# Mutating a minibinder against an RNase H type-1 domain-containing protein

The target is an RNase H type-1 domain-containing protein from Pseudomonadota.

Target sequence: MTEAPTRNIYVAIWGICQGNPGPGAYTATIQNIDTGAEKRLQGRAGSTTANRMELTAAIEGLNFLRPGAVVTVIANSEYVAKGMNEWLPGWKAKGWRTASKKPVQNADLWGKLDAAAGKHESVRWVVGERTR

Starting binder: NKLIKEAKKILKRAKKALKKTKKLVKKNGGKVSEEADKEAKKLRNELGDLQYLYNEIKRKYGGDKEAKKFLKKVKKHIFKFITFLTEYDKLKQ

Co-folded model of the target and the binder:
Amino acid sequence: MTEAPTRNIYVAIWGICQGNPGPGAYTATIQNIDTGAEKRLQGRAGSTTANRMELTAAIEGLNFLRPGAVVTVIANSEYVAKGMNEWLPGWKAKGWRTASKKPVQNADLWGKLDAAAGKHESVRWVVGERTR
Amino acid sequence: NKLIKEAKKILKRAKKALKKTKKLVKKNGGKVSEEADKEAKKLRNELGDLQYLYNEIKRKYGGDKEAKKFLKKVKKHIFKFITFLTEYDKLKQ
């Protein structure tokens, strides 16, 4: 008998940076609403951007979870949510280039995020909801 | 501004929790303790509330010069809180 997928998982992500570029930090708070279990992840980088920290938080949060989960990712800004919901399909179809044919910024992390999300049954991307 | 006033209260409580956690760790020879964990949990909760209000103020008032100045200040404190909690969690390993 296989276990049912973990459902009602929330991952609240937050990325900040002092400068652009500059020292940065991220948090990812993972909550299983059904059990009340919680795991907090955080990290730093020496020369980065807030957008890269937000992407990193999402990648680390999703990779922490066992595959096959049903996850809602709560982003602190529209960047990650719009990227995953709106931009990613076009970027993949066009070889990771913008409409003006410039390379997509942070394509390295977007690729990692796509892979991390692909491990799960579903990942929903929203902005601004609190899990606490 | 009502959201900024609430964020200031949370920031003050977070600063207090940070200071208390640091003192407890130092008192315990640089090691974690049950008492320090309790205070660190308070800091994490206040940090979560502060992050939420940061986002709301930025979304609603991001074009206002006074709000921008306040958010810049809060961001520096949030970075400090995350940095401390990162180091604190290493002590627990």

Every structure and outcome here is computed rather than measured.

## Arg44 to Glu and Lys75 to Phe

Would these two mutations hurt how the starting binder, our first baseline, sticks to the target?

Prediction: No, likely no real effect, so the baseline stays. On helix 2, binder Glu44 adds a salt bridge to target Arg40. On helix 3, Phe75 trades a hydrogen bond to the target's Cys17 backbone for broader packing.

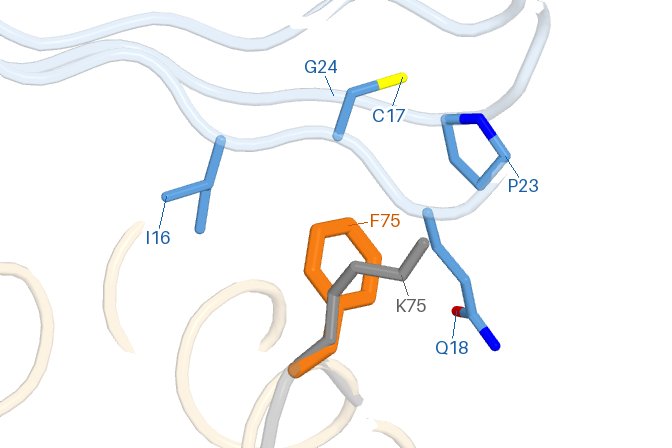
Lys75 to Phe near target Ile16, Cys17, Gln18 and Pro23, with the old side chain gray, the new one orange and target residues blue. Here and below, any dashes link polar atoms that lie close in one sampled model; a bond that most other predictions lack is treated as absent in the text.

## Asp49 to Gln and Ile78 to Trp

If you tried this pair in the binder, what outcome would you anticipate?

Prediction: A decline, and the variant cannot be placed reliably. Losing Asp49's salt bridges to target Arg130 and Arg132 may matter, or the bulky tryptophan may crowd target Trp14 and Ile16.

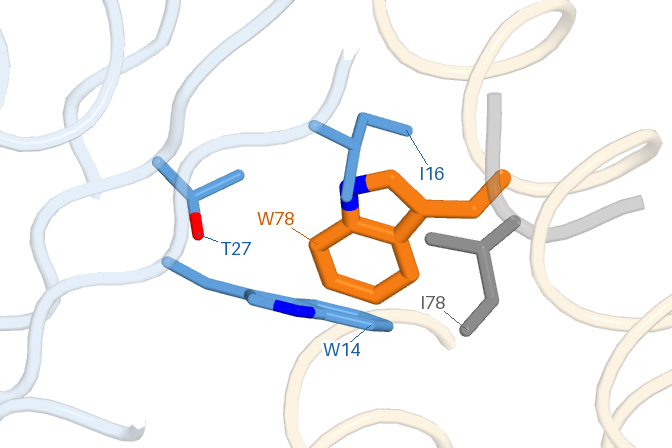
Ile78 to Trp, with target Trp14, Ile16 and Thr27.

## Gly48 to Glu, Lys75 to Ala and Thr83 to Asp

Any binding penalty from these three mutations?

Prediction: None; it's a large bonus, and this variant becomes the baseline. Binder position 48, previously without a steady contact, forms a salt bridge with target Arg40 despite the target's nearby Glu38. Position 83 goes from packing against target Arg44 to pairing with its charge. Ala75 rests against target Gln18, giving up lysine's contacts. Matching acids to arginines plausibly helps, but no single mutation can take the credit.

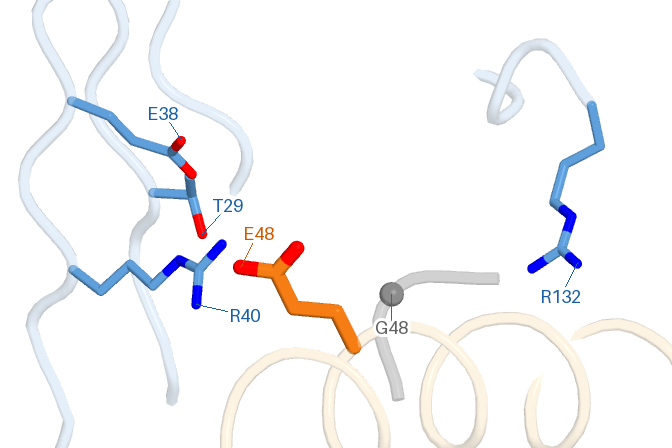
Gly48 to Glu, with target Thr29, Glu38, Arg40 and Arg132.

## Gln51 to Ile

Would isoleucine at this helix 2 position weaken binding?

Prediction: No, likely little changes, and Gln51 stays. Isoleucine still lies against target Trp14 but loses glutamine's packing and hydrogen bond with target Thr27. New hydrogen bonds from binder Asn55 and Lys58 to the target backbone may compensate.

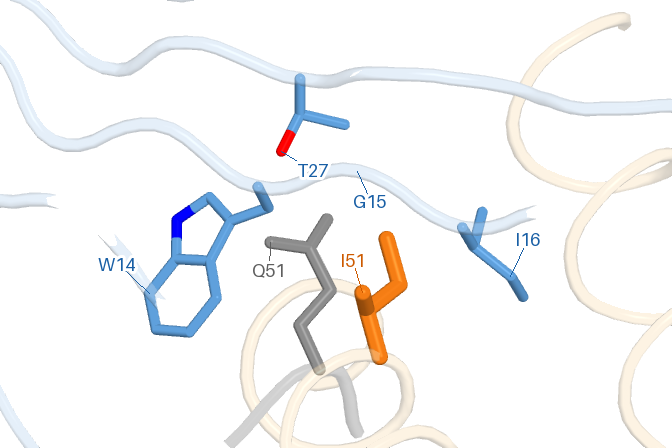
Gln51 to Ile, with target Trp14 and Thr27.

## Asp83 to Glu

What would you anticipate from lengthening this helix 3 acid by one carbon?

Prediction: A steep decline, so Asp83 stays. Both acids form a salt bridge with target Arg44, and the contacts do not explain the drop. The shorter side chain may simply suit the spacing better.

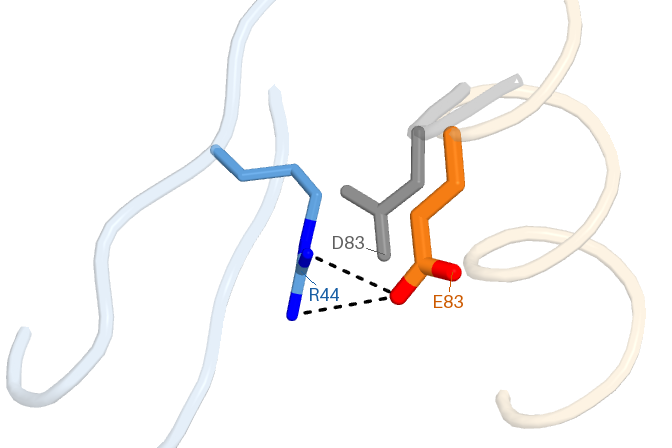
Asp83 to Glu, with target Arg44.

## Gln51 to Pro, Ala75 to Leu and Ile82 to Val

Any binding cost to this combination?

Prediction: Yes, a penalty. Binder Leu75 adds contact with target Ile16, and Val82 with target Ala25, but Pro51 loses the hydrogen bond to target Thr27. Proline may also strain helix 2, though its effect is not isolated.

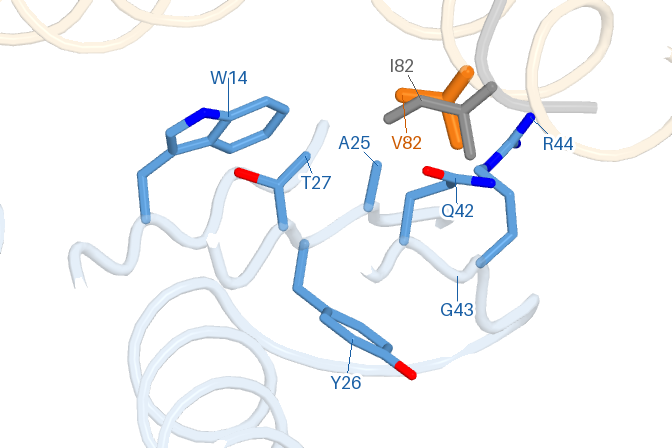
Ile82 to Val, with target Ala25, Gln42, Gly43 and Arg44.

## Ile78 to Leu

Would swapping this helix 3 isoleucine for its isomer hurt binding?

Prediction: Yes, it's expected to hurt. Leucine keeps the contact with target Trp14 and also reaches target Ile16, so lost packing here is not the explanation. The site may prefer isoleucine's shape, which branches closer to the backbone.

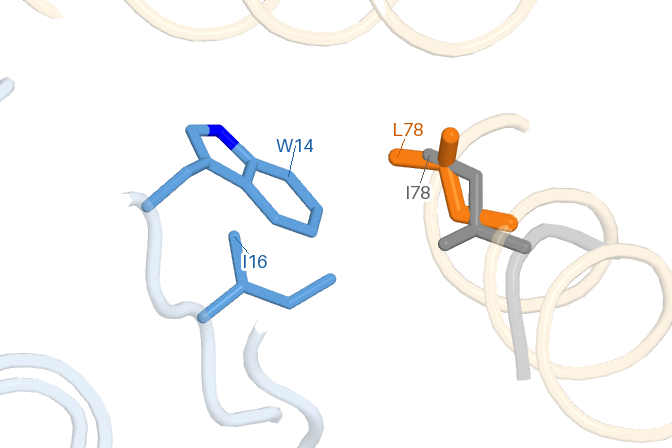
Ile78 to Leu, with target Trp14 and Ile16.

## Phe79 to Glu

If you put glutamate at this helix 3 position, what would you expect?

Prediction: A large decline, with no dependable bound structure. The binder's Phe79 ring nestles among target Ile16, Gln18, Pro23, Gly24, Ala25 and Arg44. Glutamate probably cannot replace that broad packing, and partly burying a charge is costly.

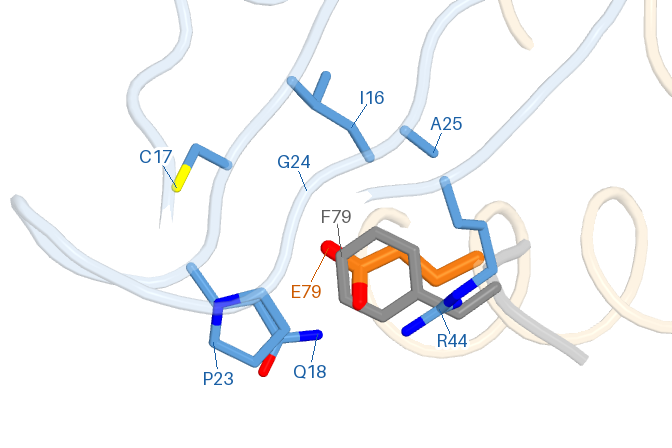
Phe79 to Glu, with target Ile16, Pro23, Ala25 and Arg44.

## Asn55 to Ser

Any penalty for this smaller polar residue on helix 2?

Prediction: None; it's a bonus, and Ser55 joins the baseline. Like asparagine, serine hydrogen-bonds to target Trp14. Binder Gln51 gains a backbone hydrogen bond with that tryptophan, and Glu48 a salt bridge to target Arg130. The smaller side chain may let the helix settle more snugly.

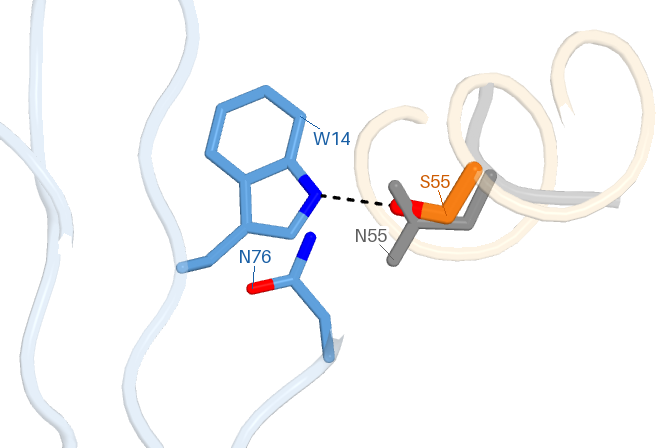
Asn55 to Ser, with target Trp14 and Asn76.

## Glu48 to Thr, Asp49 to Glu and Gln51 to Ile

Would these three helix 2 mutations loosen the binder's hold?

Prediction: Yes, severely. Thr48 loses the salt bridges to target Arg40 and Arg130, and Ile51 the hydrogen bonds to target Trp14 and Thr27. Position 49 still only grazes target Arg132, and the binder shifts. Since Ile51 alone is neutral on an earlier baseline, the lost charge is a reasonable but unproven suspect.

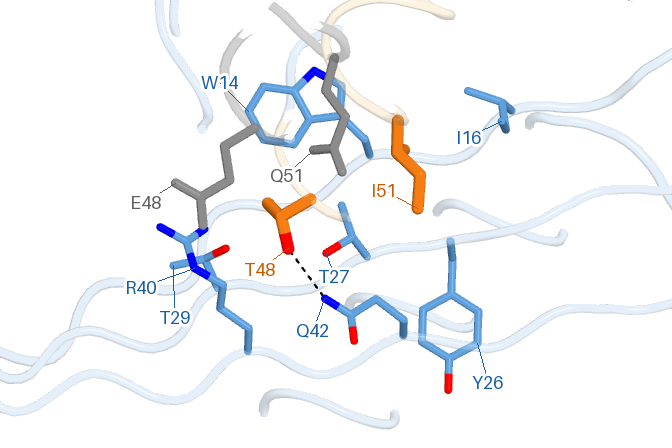
Glu48 to Thr and Gln51 to Ile, with target Trp14, Thr27, Arg40 and Gln42.

## Phe79 to Trp and Leu85 to Ile

What outcome would you anticipate from these two helix 3 mutations?

Prediction: A large decline. Trp79 touches the same target residues as phenylalanine, and position 85 only brushes target Gln42 either way. Elsewhere, binder Ala75 parts from target Gln18 and Glu48 loses its bridge to target Arg130. The larger ring may disturb the fit, though it is not tested alone.

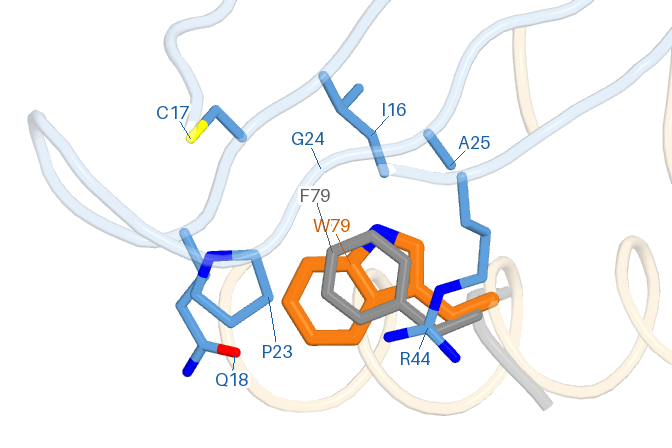
Phe79 to Trp, with target Ile16, Gln18, Pro23 and Arg44.

## Gln51 to Leu

Any binding penalty from leucine at position 51?

Prediction: Yes, a penalty. Leucine sits against target Trp14 and Thr27 without glutamine's hydrogen bonds, while binder Tyr54 and Ser55 lose interactions with that tryptophan. Isoleucine is tolerated on an earlier baseline, so shape or surroundings probably matter alongside polarity.

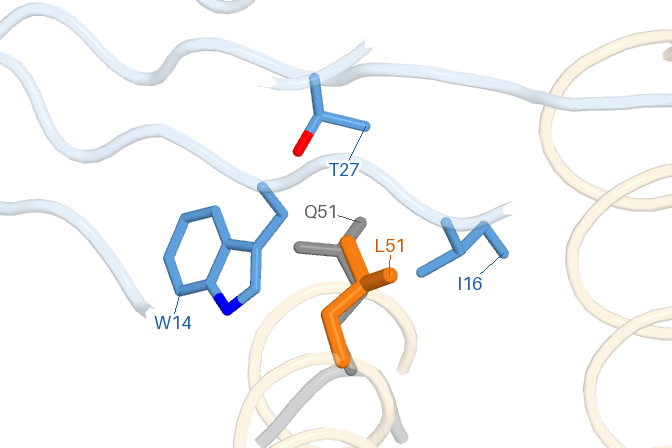
Gln51 to Leu, with target Trp14, Ile16 and Thr27.

## Asp49 to Ala

Would removing this helix 2 charge hurt binding?

Prediction: No, likely no real effect, and Asp49 stays. In this baseline it only skims target Arg132, so alanine, which has no steady contact, seems to give up little.

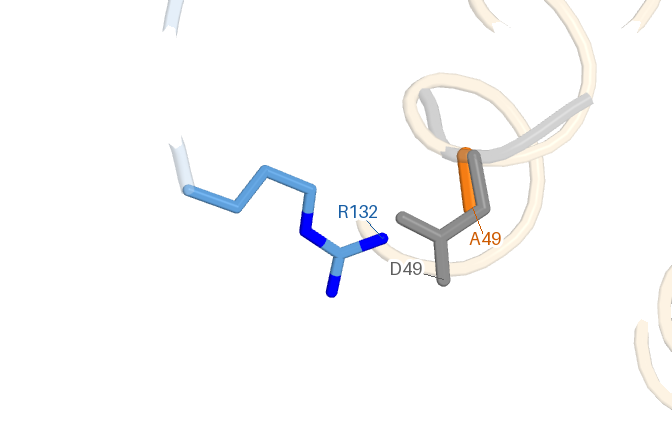
Asp49 to Ala, with target Arg132.

## Leu71 to Lys

If you placed lysine here on helix 3, what would you expect?

Prediction: Essentially no change, so the baseline stands. Leucine scarcely reaches target Gln18 and lysine finds no lasting partner, suggesting a peripheral position.

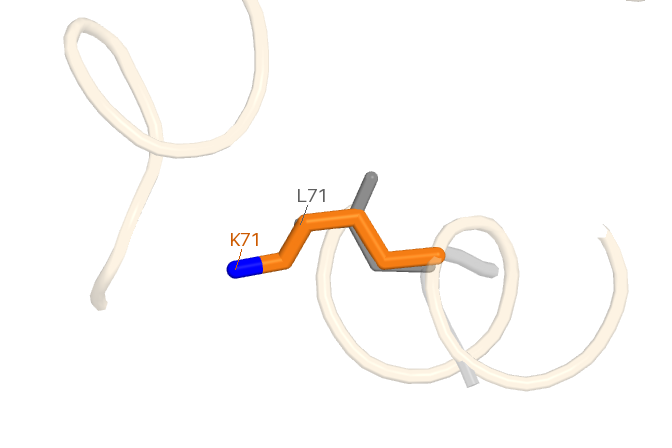
Leu71 to Lys, with no target residue close enough to draw.

## Lys76 to Asn and Ile82 to Val

Any penalty from this helix 3 pair?

Prediction: None; it's a gain, and both enter the baseline. Binder Asn76 lightly touches target Gln18, whereas lysine has no steady contact. Val82 keeps isoleucine's packing against target Gln42, Gly43 and Arg44, and binder Ser55 gains a hydrogen bond to the target's Asn76. These small changes do not reveal which mutation helps.

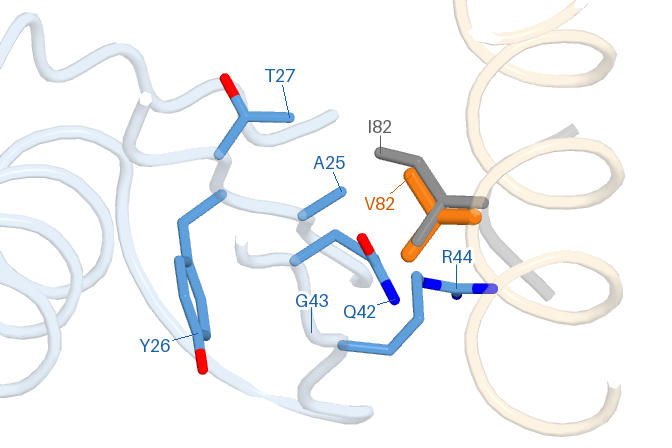
Ile82 to Val, with target Gln42, Gly43 and Arg44.

## Gly62 to Pro

Would proline in this binder loop hurt binding?

Prediction: No, likely no real effect, and Gly62 stays. Neither residue makes steady contact with the target, although binder Glu48 loses a salt bridge to target Arg132 in this variant.

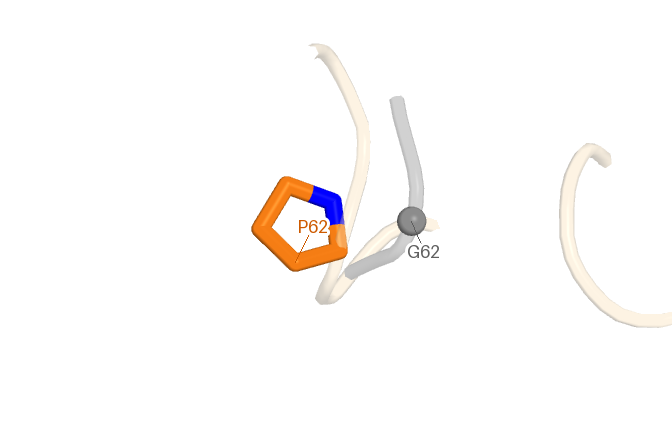
Gly62 to Pro, with no target residue close enough to draw.

## What this target wants from a binder

The best design carries Gly48 to Glu, Asn55 to Ser, Lys75 to Ala, Lys76 to Asn, Ile82 to Val and Thr83 to Asp. It is predicted to bind far better than the start, with a confidently modelled interface.

Final binder: NKLIKEAKKILKRAKKALKKTKKLVKKNGGKVSEEADKEAKKLRNELEDLQYLYSEIKRKYGGDKEAKKFLKKVANHIFKFVDFLTEYDKLKQ

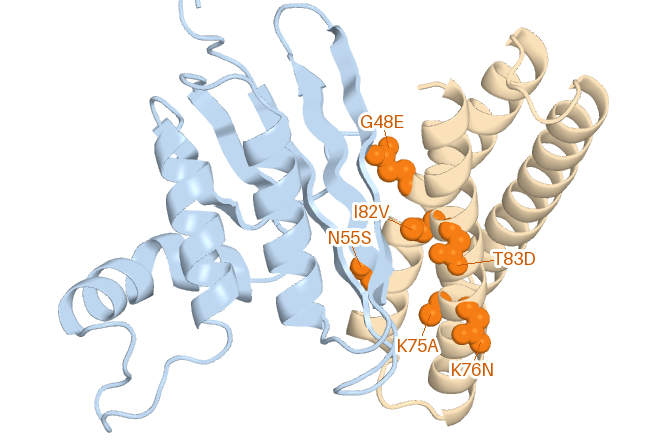
The final complex, with the target pale blue, the binder pale orange and side chains that differ from the start as orange spheres.

On binder helix 2, the predictions favor glutamate at 48, facing target Arg40 and Arg132. They also favor glutamine at 51 and a small serine at 55, which hydrogen-bond around target Trp14 while binder Tyr54 packs against it.

On helix 3, they favor isoleucine at 78 against target Trp14 and Ile16, phenylalanine at 79 in the patch around target Pro23, and the short acid aspartate at 83 beside target Arg44. Binder Ala75, Asn76 and Val82, like Glu48, are supported only in combination. Positions 49, 62 and 71 tolerate the single mutations tried.

The predictions argue against a charge at 79, a longer acid at 83 and leucine at 51 or 78. Less directly, they disfavor tryptophan at 78 or 79, proline at 51 and removing the acid at 48. At this modelled interface, even a chemically similar side chain can be a poor substitute.